# Mutating a nanobody against an archaeal DUF5611 protein

The target was an archaeal protein containing a DUF5611 domain, and the sequence used may be just one domain of it.

Target sequence: MRNYEVKRGHGKTLEKGGLRKRLAEVFDGVSDKGDWHVASYGALQQVTVRMVSKTEIELDSQLDTTASLEVATDTHKRFNKFLEIVTGFTAKQRNTRAKAKAKAEAKAAAAQENGD

Starting nanobody (VHH): EVQLVESGGGLVQAGGFLRLSCELRGSSVSNAVVAWFRQAPGKEREFVAGMSRSTSYAEFVKGRFTISRDNAKSTVYLQMSSLKPEDTAIYFCARAELDLYLGNELFYDYWGRGTQVTVSS

Modelled complex:
């Protein structure tokens, strides 16, 4: 289970069935279990996702670890395409934002320790 | 959303040991797919050890290295022992979104800057 940040303002594209629609555009066999949307694709035996808030989605994945390199490569590319579509960030942007956020948190923590 | 910070590299004599650390910031380490890769001068980057729900090691490790995690510190370790001059390399921590192929660098989306390990004879 993992949470992903959604770009500010992008979350409205996911509301009212938007997340489910994008899951169906990228993956196969979309169905629902309560607030969760369920699909599959390639080595993803199951992917489940829900909108936690306008800026956050929660996702779980179940993988076939015996898949061929070709199938696993295609699945990896497809999964990153999905994350980009729903979060509004590429993998590179998600990594860059995490580095900037961690730096800001460390600065804030240092300021709190030294200041009042 | 994820930052990887490696530490623990340095100069060590053959037969020695080091512990490399990889701190994962911005997420829990308990479900993370994390691996160590290394790159020696003039060589391609190669898999060393990986961890998800299970662990995997490159054949050249031959039991000399152990990967582990500390969930409380959000840290993955590489305990290196019986070090050889051919282990001299920059060691990278990497994280994947999916546990598809632990040993293939193409599946890793997040990379640290690396830490130098130098093993003298």
């Amino acid at each position: 289970m993992r949470n992903y940040e959604v770009k500010r303002g992008h979350g409205k594209t996911l509301e009212k069935g938007g997340l489910r629609k994008r899951l169906a555009e990228v993956f196969d066999g979309v169905s629902d279990k309560g607030d969760w949307h369920v699909a599959s694709y390639g080595a993803l035996q199951q992917v489940t996702v829900r909108m936690v808030s306008k800026t956050e989605i929660e996702l779980d994945s179940q993988l076939d670890t015996t898949a061929s390199l070709e199938v696993a490569t295609d699945t990896h590319k497809r999964f990153n395409k999905f994350l980009e579509i729903v979060t509004g960030f590429t993998a590179k942007q998600r990594n860059t934002r995490a580095k900037a956020k961690a730096k800001a948190e460390a600065k804030a923590a240092a300021a709190q320790e030294n200041g009042d | 959303e994820v930052q990887l910070v490696e530490s623990g590299g340095g100069l060590v004599q053959a037969g020695g040991f080091l512990r490399l650390s990889c701190e994962l910031r911005g997420s829990s380490v308990s479900n993370a797919v994390v691996a160590w890769f290394r790159q020696a001068p003039g060589k391609e980057r190669e898999f060393v050890a990986g961890m998800s729900r299970s662990t995997s090691y490159a054949e050249f490790v031959k039991g000399r290295f152990t990967i582990s995690r500390d969930n409380a510190k959000s840290t993955v370790y590489l305990q290196m022992s019986s070090l050889k001059p051919e282990d001299t390399a920059i060691y990278f921590c990497a994280r994947a979104e999916l546990d598809l192929y632990l040993g293939n660098e193409l599946f890793y989306d997040y990379w640290g800057r690396g830490t130098q390990v130098t093993v003298s004879s």

The site combined strands, helices and a loop. On the target, Arg2 and Tyr4 offered charge and hydrogen bonding, while Leu63, Leu69, Ala72, His76 and Phe79 provided a packing surface. The nanobody engaged it mainly through CDR3. Numbering runs sequentially along each chain, without an antibody scheme.

All structures and binding outcomes here came from a prediction model, not from measurement. Each candidate was built on the running best, initially the starting nanobody, and compared with it.

## R95D+L100G

With R95D+L100G, binding was predicted to be poorer. Binder Arg95 had sat near target Arg2, a like charge, while Leu100 had packed against target Leu63, Ala72 and His76. The candidate had no reliable pose. Losing the leucine side chain may have outweighed any relief from repulsion.

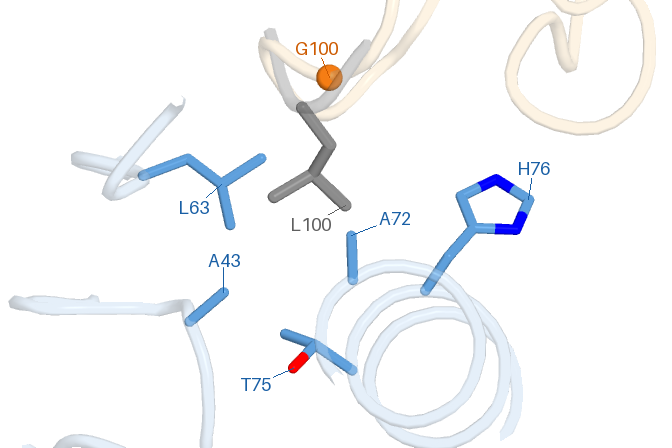
L100G near target Leu63, Ala72 and His76, with the old side chain gray, the new one orange and target residues blue. Each close-up shows one of several predicted models, with close polar atoms joined by dashes; the text follows the consensus of the predictions, so the two can differ.

## E97Q+F107Y

The E97Q+F107Y mutant was expected to bind far less avidly than the running best. Binder Glu97 had formed salt bridges with target Arg2 and Arg94, and Phe107 had rested on target Leu69, Ala72, Thr73 and His76. No convincing pose emerged. Neutralizing the acid or adding a hydroxyl to the packed ring could each have been costly.

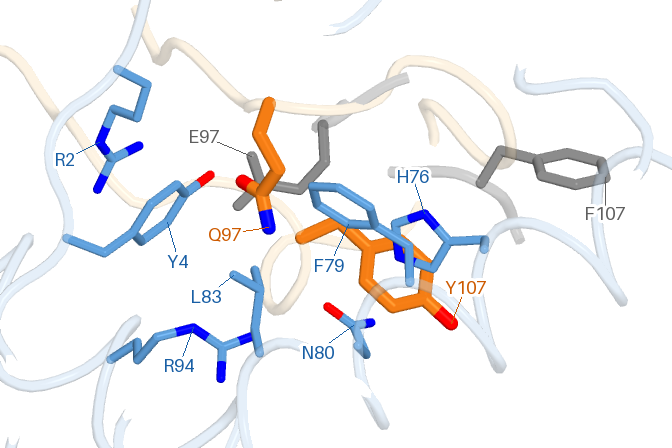
E97Q+F107Y among target Arg2, Tyr4, His76, Phe79 and Arg94.

## L98Y+Y110H

The L98Y+Y110H variant bound far worse in the model. Binder Leu98 had nestled against target Leu63 and Phe79, and Tyr110 against target Asn95. The model could not place this candidate with confidence. Tyrosine may have been too bulky for the leucine's spot, although the histidine could also have contributed.

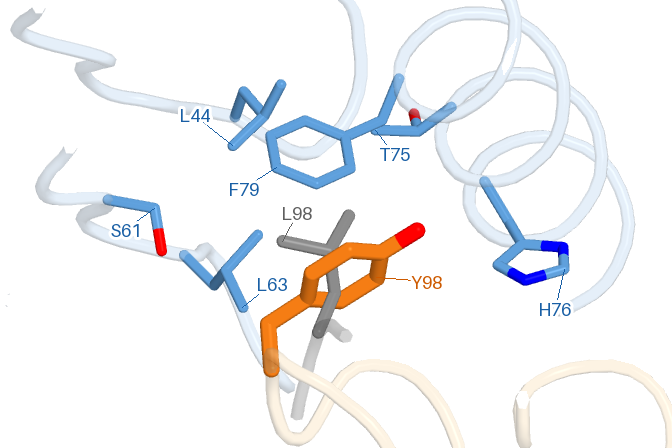
L98Y laid onto the earlier pose, near target Leu44, Leu63 and Phe79.

## E97R+L98F

With E97R+L98F, predicted binding was far poorer. A positive charge replaced the binder acid that had paired with target Arg2 and Arg94, and a rigid ring replaced the leucine beside target Leu63 and Phe79. Repulsion and crowding were both plausible, but there was no dependable pose to inspect.

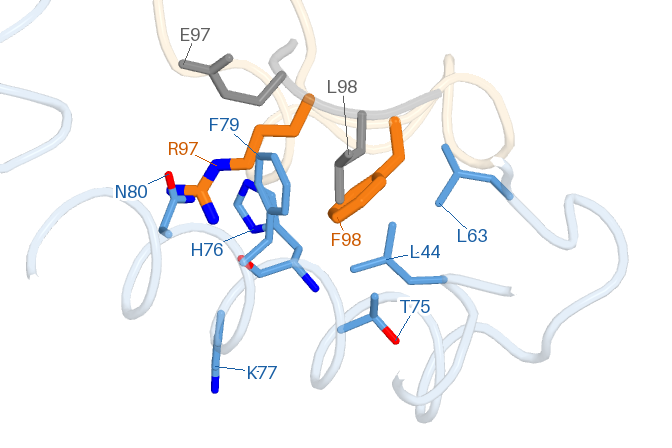
E97R+L98F laid onto the earlier pose, near target Leu63, His76, Phe79 and Asn80.

## R95E+Y101R

The R95E+Y101R mutant was expected to bind more avidly, and it became the running best. The pose shifted, and binder Glu95 formed a salt bridge with target Arg2 where like charges had faced each other. Binder Tyr101 had hydrogen-bonded to the backbone of target Ala67 and Leu69 and packed nearby; Arg101 instead bonded to the backbone of Thr65 and Ala67. Charge reversal was an appealing explanation, but neither mutation was tested alone.

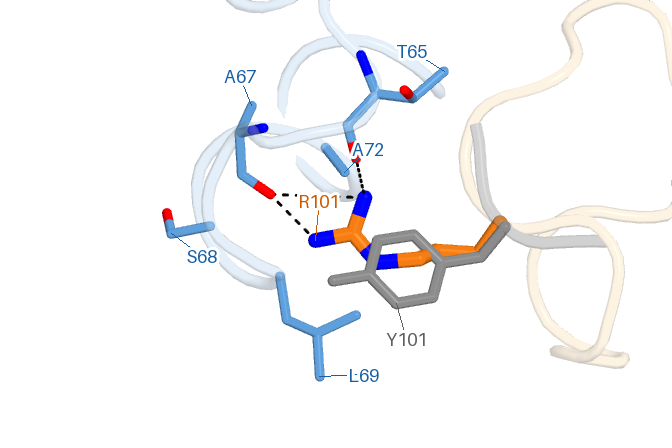
Y101R beside target Thr65, Ala67 and Leu69, with the old binder laid onto the new pose.

## R101G+F107S

The R101G+F107S variant bound far worse in the prediction. Glycine removed the binder side chain that had reached the backbone of target Thr65 and Ala67. Serine removed the ring covering target Leu69, Ala72, Thr73 and His76. The pose became uncertain, probably because little remained to grip this part of the site.

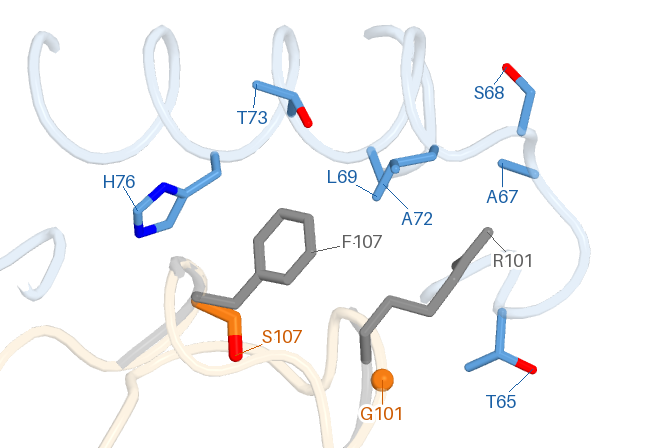
R101G+F107S laid onto the earlier pose, near target Thr65, Ala67, Leu69 and His76.

## E95Q+R101Y

With E95Q+R101Y, binding was computed to be poorer. Binder Gln95 made no persistent contact in place of the salt bridge to target Arg2. In a shifted pose, Tyr101 gave up the bond to target Thr65 but again bonded to the backbone of Ala67 and Leu69. Removing the repulsion at position 95 was apparently not enough to match the glutamate and arginine pair.

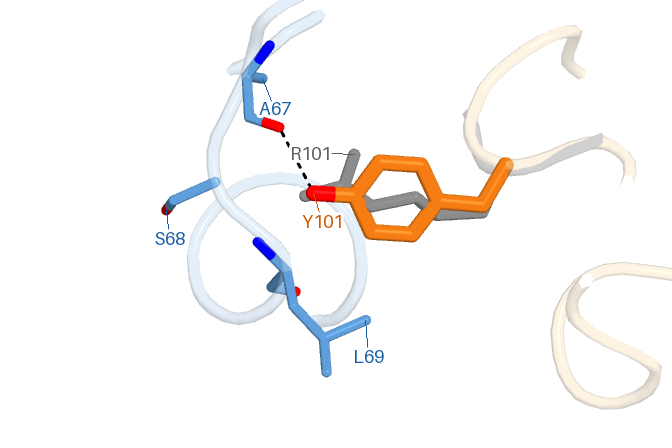
R101Y beside target Ala67, Ser68 and Leu69, with the old binder laid onto the new pose.

## L100H+F107I

The L100H+F107I mutant was expected to bind far less avidly. Binder Leu100 and Phe107 had both packed on target Ala72 and His76, and their replacements yielded no trustworthy pose. Histidine is more polar than leucine and isoleucine lacks phenylalanine's broad face, so either might have spoiled the fit along this helix.

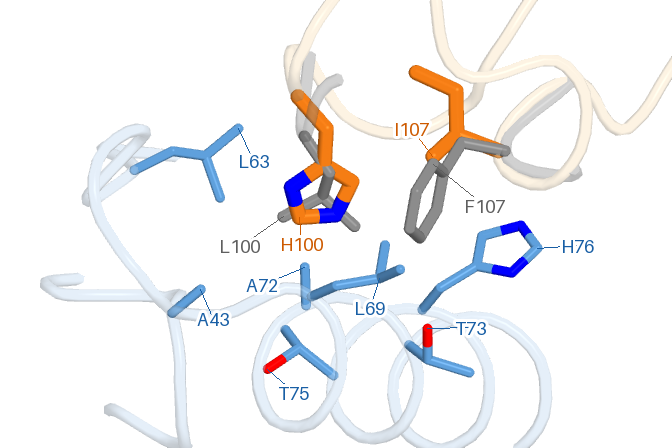
L100H+F107I laid onto the earlier pose, near target Leu63, Leu69, Ala72 and His76.

## D99Y+E105D

The D99Y+E105D variant bound worse in the model. Binder Asp99 had only grazed target Leu63 and Thr65, whereas Tyr99 packed on Thr65. Position 105 made no lasting contact with either acid. Elsewhere, binder Gln3 and Arg25 picked up contacts with target Asn95, but Arg25 also approached target Arg2. That repulsion may have mattered, though the contacts gave no clear explanation.

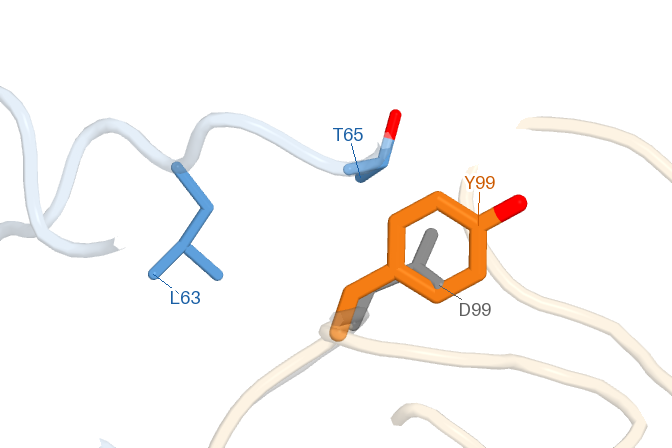
D99Y near target Leu63 and Thr65, with the old binder laid onto the new pose.

## E97D+D99P

With E97D+D99P, binding was predicted to be far better, and this candidate became the running best. Binder Asp97 kept the salt bridge to target Arg2, the hydrogen bond to Tyr4 and the packing on Tyr4 and Phe79, while letting go of Leu83. Pro99 packed on target Leu63, which Asp99 had merely brushed.

The pose shifted too. Binder Glu1 gained a salt bridge to target Arg97, despite nearing target Glu5, and binder Gln3 packed on target Ala98. Proline may have stiffened the loop while the shorter acid let it settle differently, but their contributions could not be separated.

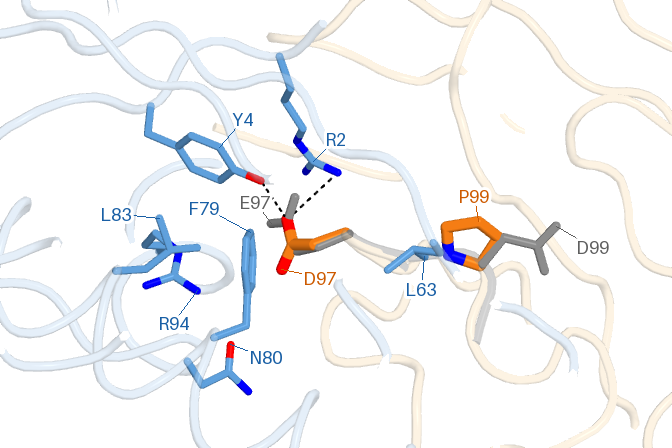
E97D+D99P near target Arg2, Tyr4, Leu63 and Phe79, with the old binder laid onto the new pose.

## R101Y+L106G

The R101Y+L106G mutant was expected to bind less avidly. Binder Arg101 had bonded to the backbone of target Ala67 and packed on Leu69. Tyrosine did both and extended to Ser68 and Ala72, while position 106 stayed marginal to target His76. However, the newly gained contacts of binder Glu1 and Gln3 disappeared. Richer local packing did not guarantee a better interface, and glycine may also have loosened the loop.

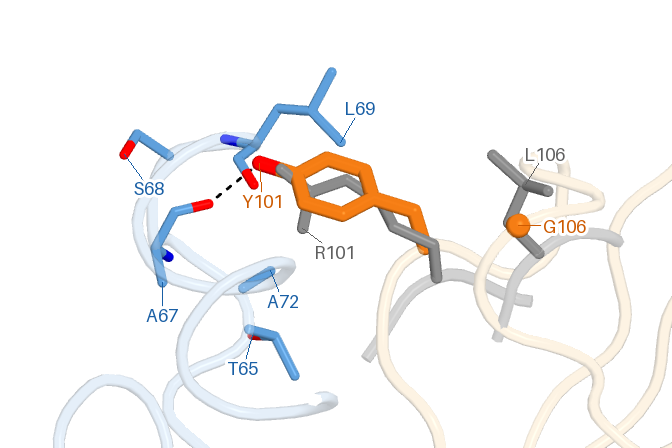
R101Y+L106G, with target Thr65, Ala67, Ser68, Leu69 and Ala72.

## A96P+L98M

The A96P+L98M variant bound far worse in the prediction. Binder Pro96 made a backbone hydrogen bond to target Arg2, which alanine had hardly reached. Met98 kept target Leu63 and Phe79 but traded Leu44 for Thr75. Binder Glu1 lost its salt bridge, and Asp109 its packing on target Ala91. Either a constrained backbone or the unbranched methionine could have disturbed the fit.

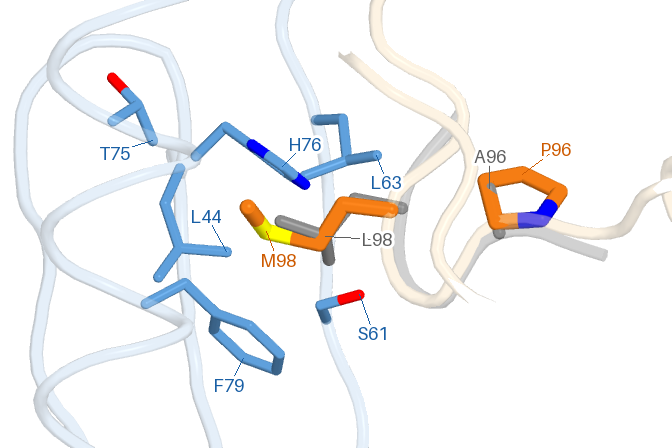
A96P+L98M, with target Leu44, Leu63, Thr75 and Phe79.

## E95R+L106G

With E95R+L106G, modelled binding was poorer. Binder position 95 again repelled target Arg2 instead of pairing with it, and position 106 remained peripheral. Binder Asp97 gained contacts with Arg2, but Leu98, Leu100 and Tyr110 lost packing on target Leu44, His76 and Asn95, respectively. The charge mismatch may have unsettled the wider loop.

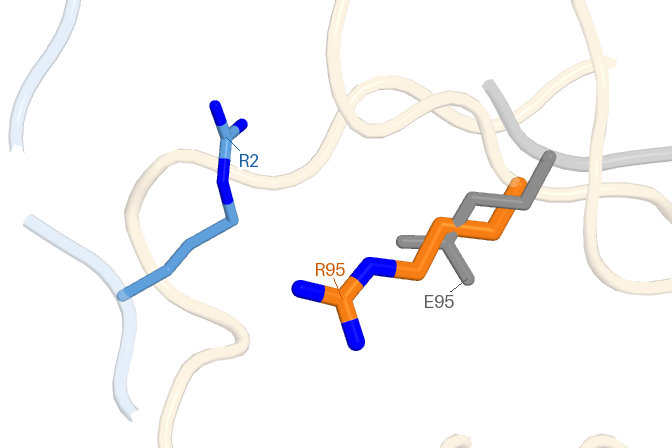
E95R beside target Arg2.

## S56T+E95R

The S56T+E95R mutant was expected to bind less avidly. Binder position 56, in CDR2, had no steady contact before or after, while Arg95 again replaced the salt bridge to target Arg2 with repulsion. Binder Asp97 packed on Arg2 but left Phe79, Leu98 left target Leu44, and Glu1 lost its salt bridge. Having now fared poorly with different partners, E95R was the likelier cause.

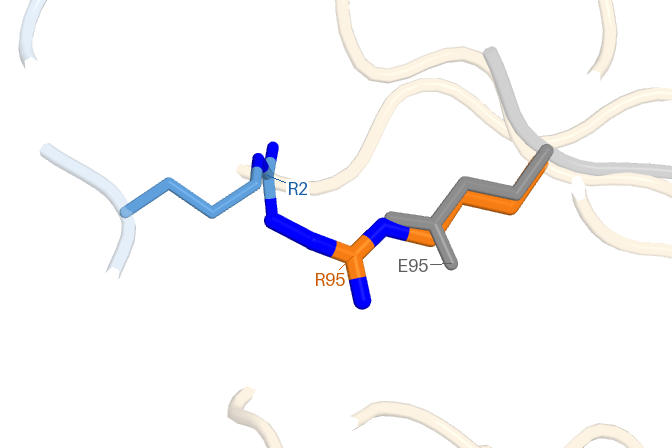
E95R and its target neighbor Arg2.

## R53S+D97F

The R53S+D97F variant bound far worse in the model. Binder position 53, also in CDR2, stayed out of regular contact. Phe97 packed on target Arg2, Leu59, Asp60, Ser61 and Phe79, but could not supply aspartate's salt bridge to Arg2 or hydrogen bond to Tyr4. Binder Leu98 and Leu100 also lost target Leu44 and His76. Bulk seemed a poor substitute for those polar interactions.

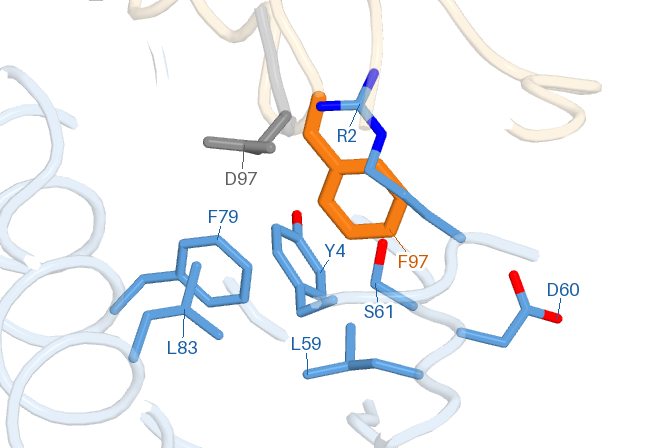
D97F among target Arg2, Tyr4, Leu59, Asp60, Ser61 and Phe79.

## D97E+Y110E

With D97E+Y110E, binding was predicted to be far poorer. The pose shifted, and binder Glu97 paired with target Arg94, only packing on Arg2 and abandoning Tyr4 and Phe79. Binder Glu110 exchanged tyrosine's hydrogen bond to target Arg94 for one to target Asn95 and a salt bridge to target Lys99. Binder Arg53 reached target Asp60, but the Glu1 salt bridge was lost. Glu97 had engaged Arg2 and Tyr4 in earlier designs, so its length alone seemed unlikely to explain the rearrangement.

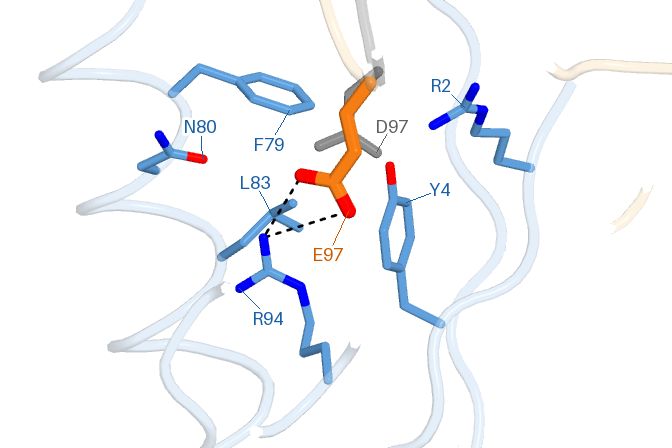
D97E near target Arg2, Tyr4, Phe79 and Arg94.

## L98M+Y110F

The L98M+Y110F mutant was expected to bind far less avidly. Binder Leu98 had packed on target Leu44, Leu63 and Phe79, and Tyr110 had hydrogen-bonded to target Arg94. Although both mutations looked conservative, no credible pose resulted. The recurrence of L98M cast suspicion on methionine, but losing the tyrosine hydroxyl may have counted too.

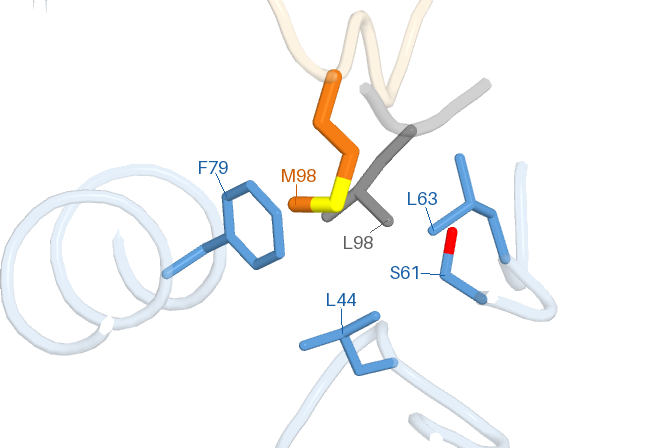
L98M laid out with target Leu44, Ser61, Leu63 and Phe79.

## The overall best design

The overall best carried R95E+E97D+D99P+Y101R. It was predicted to bind far better than the starting nanobody, with a confidently modelled interface.

Final sequence: EVQLVESGGGLVQAGGFLRLSCELRGSSVSNAVVAWFRQAPGKEREFVAGMSRSTSYAEFVKGRFTISRDNAKSTVYLQMSSLKPEDTAIYFCAEADLPLRLGNELFYDYWGRGTQVTVSS

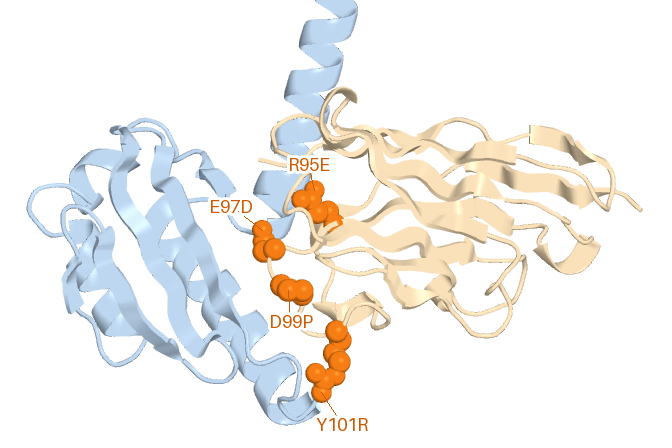
The final complex, with the target pale blue, the binder pale orange and side chains that differ from the start as orange spheres.

## What this target wants

The predictions favored acids facing target Arg2: glutamate at binder position 95 and aspartate at 97, the latter also hydrogen-bonding to target Tyr4. Beside them, they favored a nonpolar surface of binder Leu98, Pro99, Leu100 and Phe107, spanning target Leu44, Leu63, Leu69, Ala72, His76 and Phe79.

At the edges, the preferred design used binder Arg101 to reach the backbone of target Ala67, and Tyr110 to hydrogen-bond to target Arg94. Binder Asp109 bonded to target His76 and Asn80, and framework Glu1 paired with target Arg97, though neither was mutated.

The predictions argued against arginine at binder position 95, losing the acid at 97, and replacing Leu98, Leu100, Phe107 or Tyr110, even conservatively. Because mutations always came in pairs, these preferences were inferences, best supported where the same position gave the same result with different partners.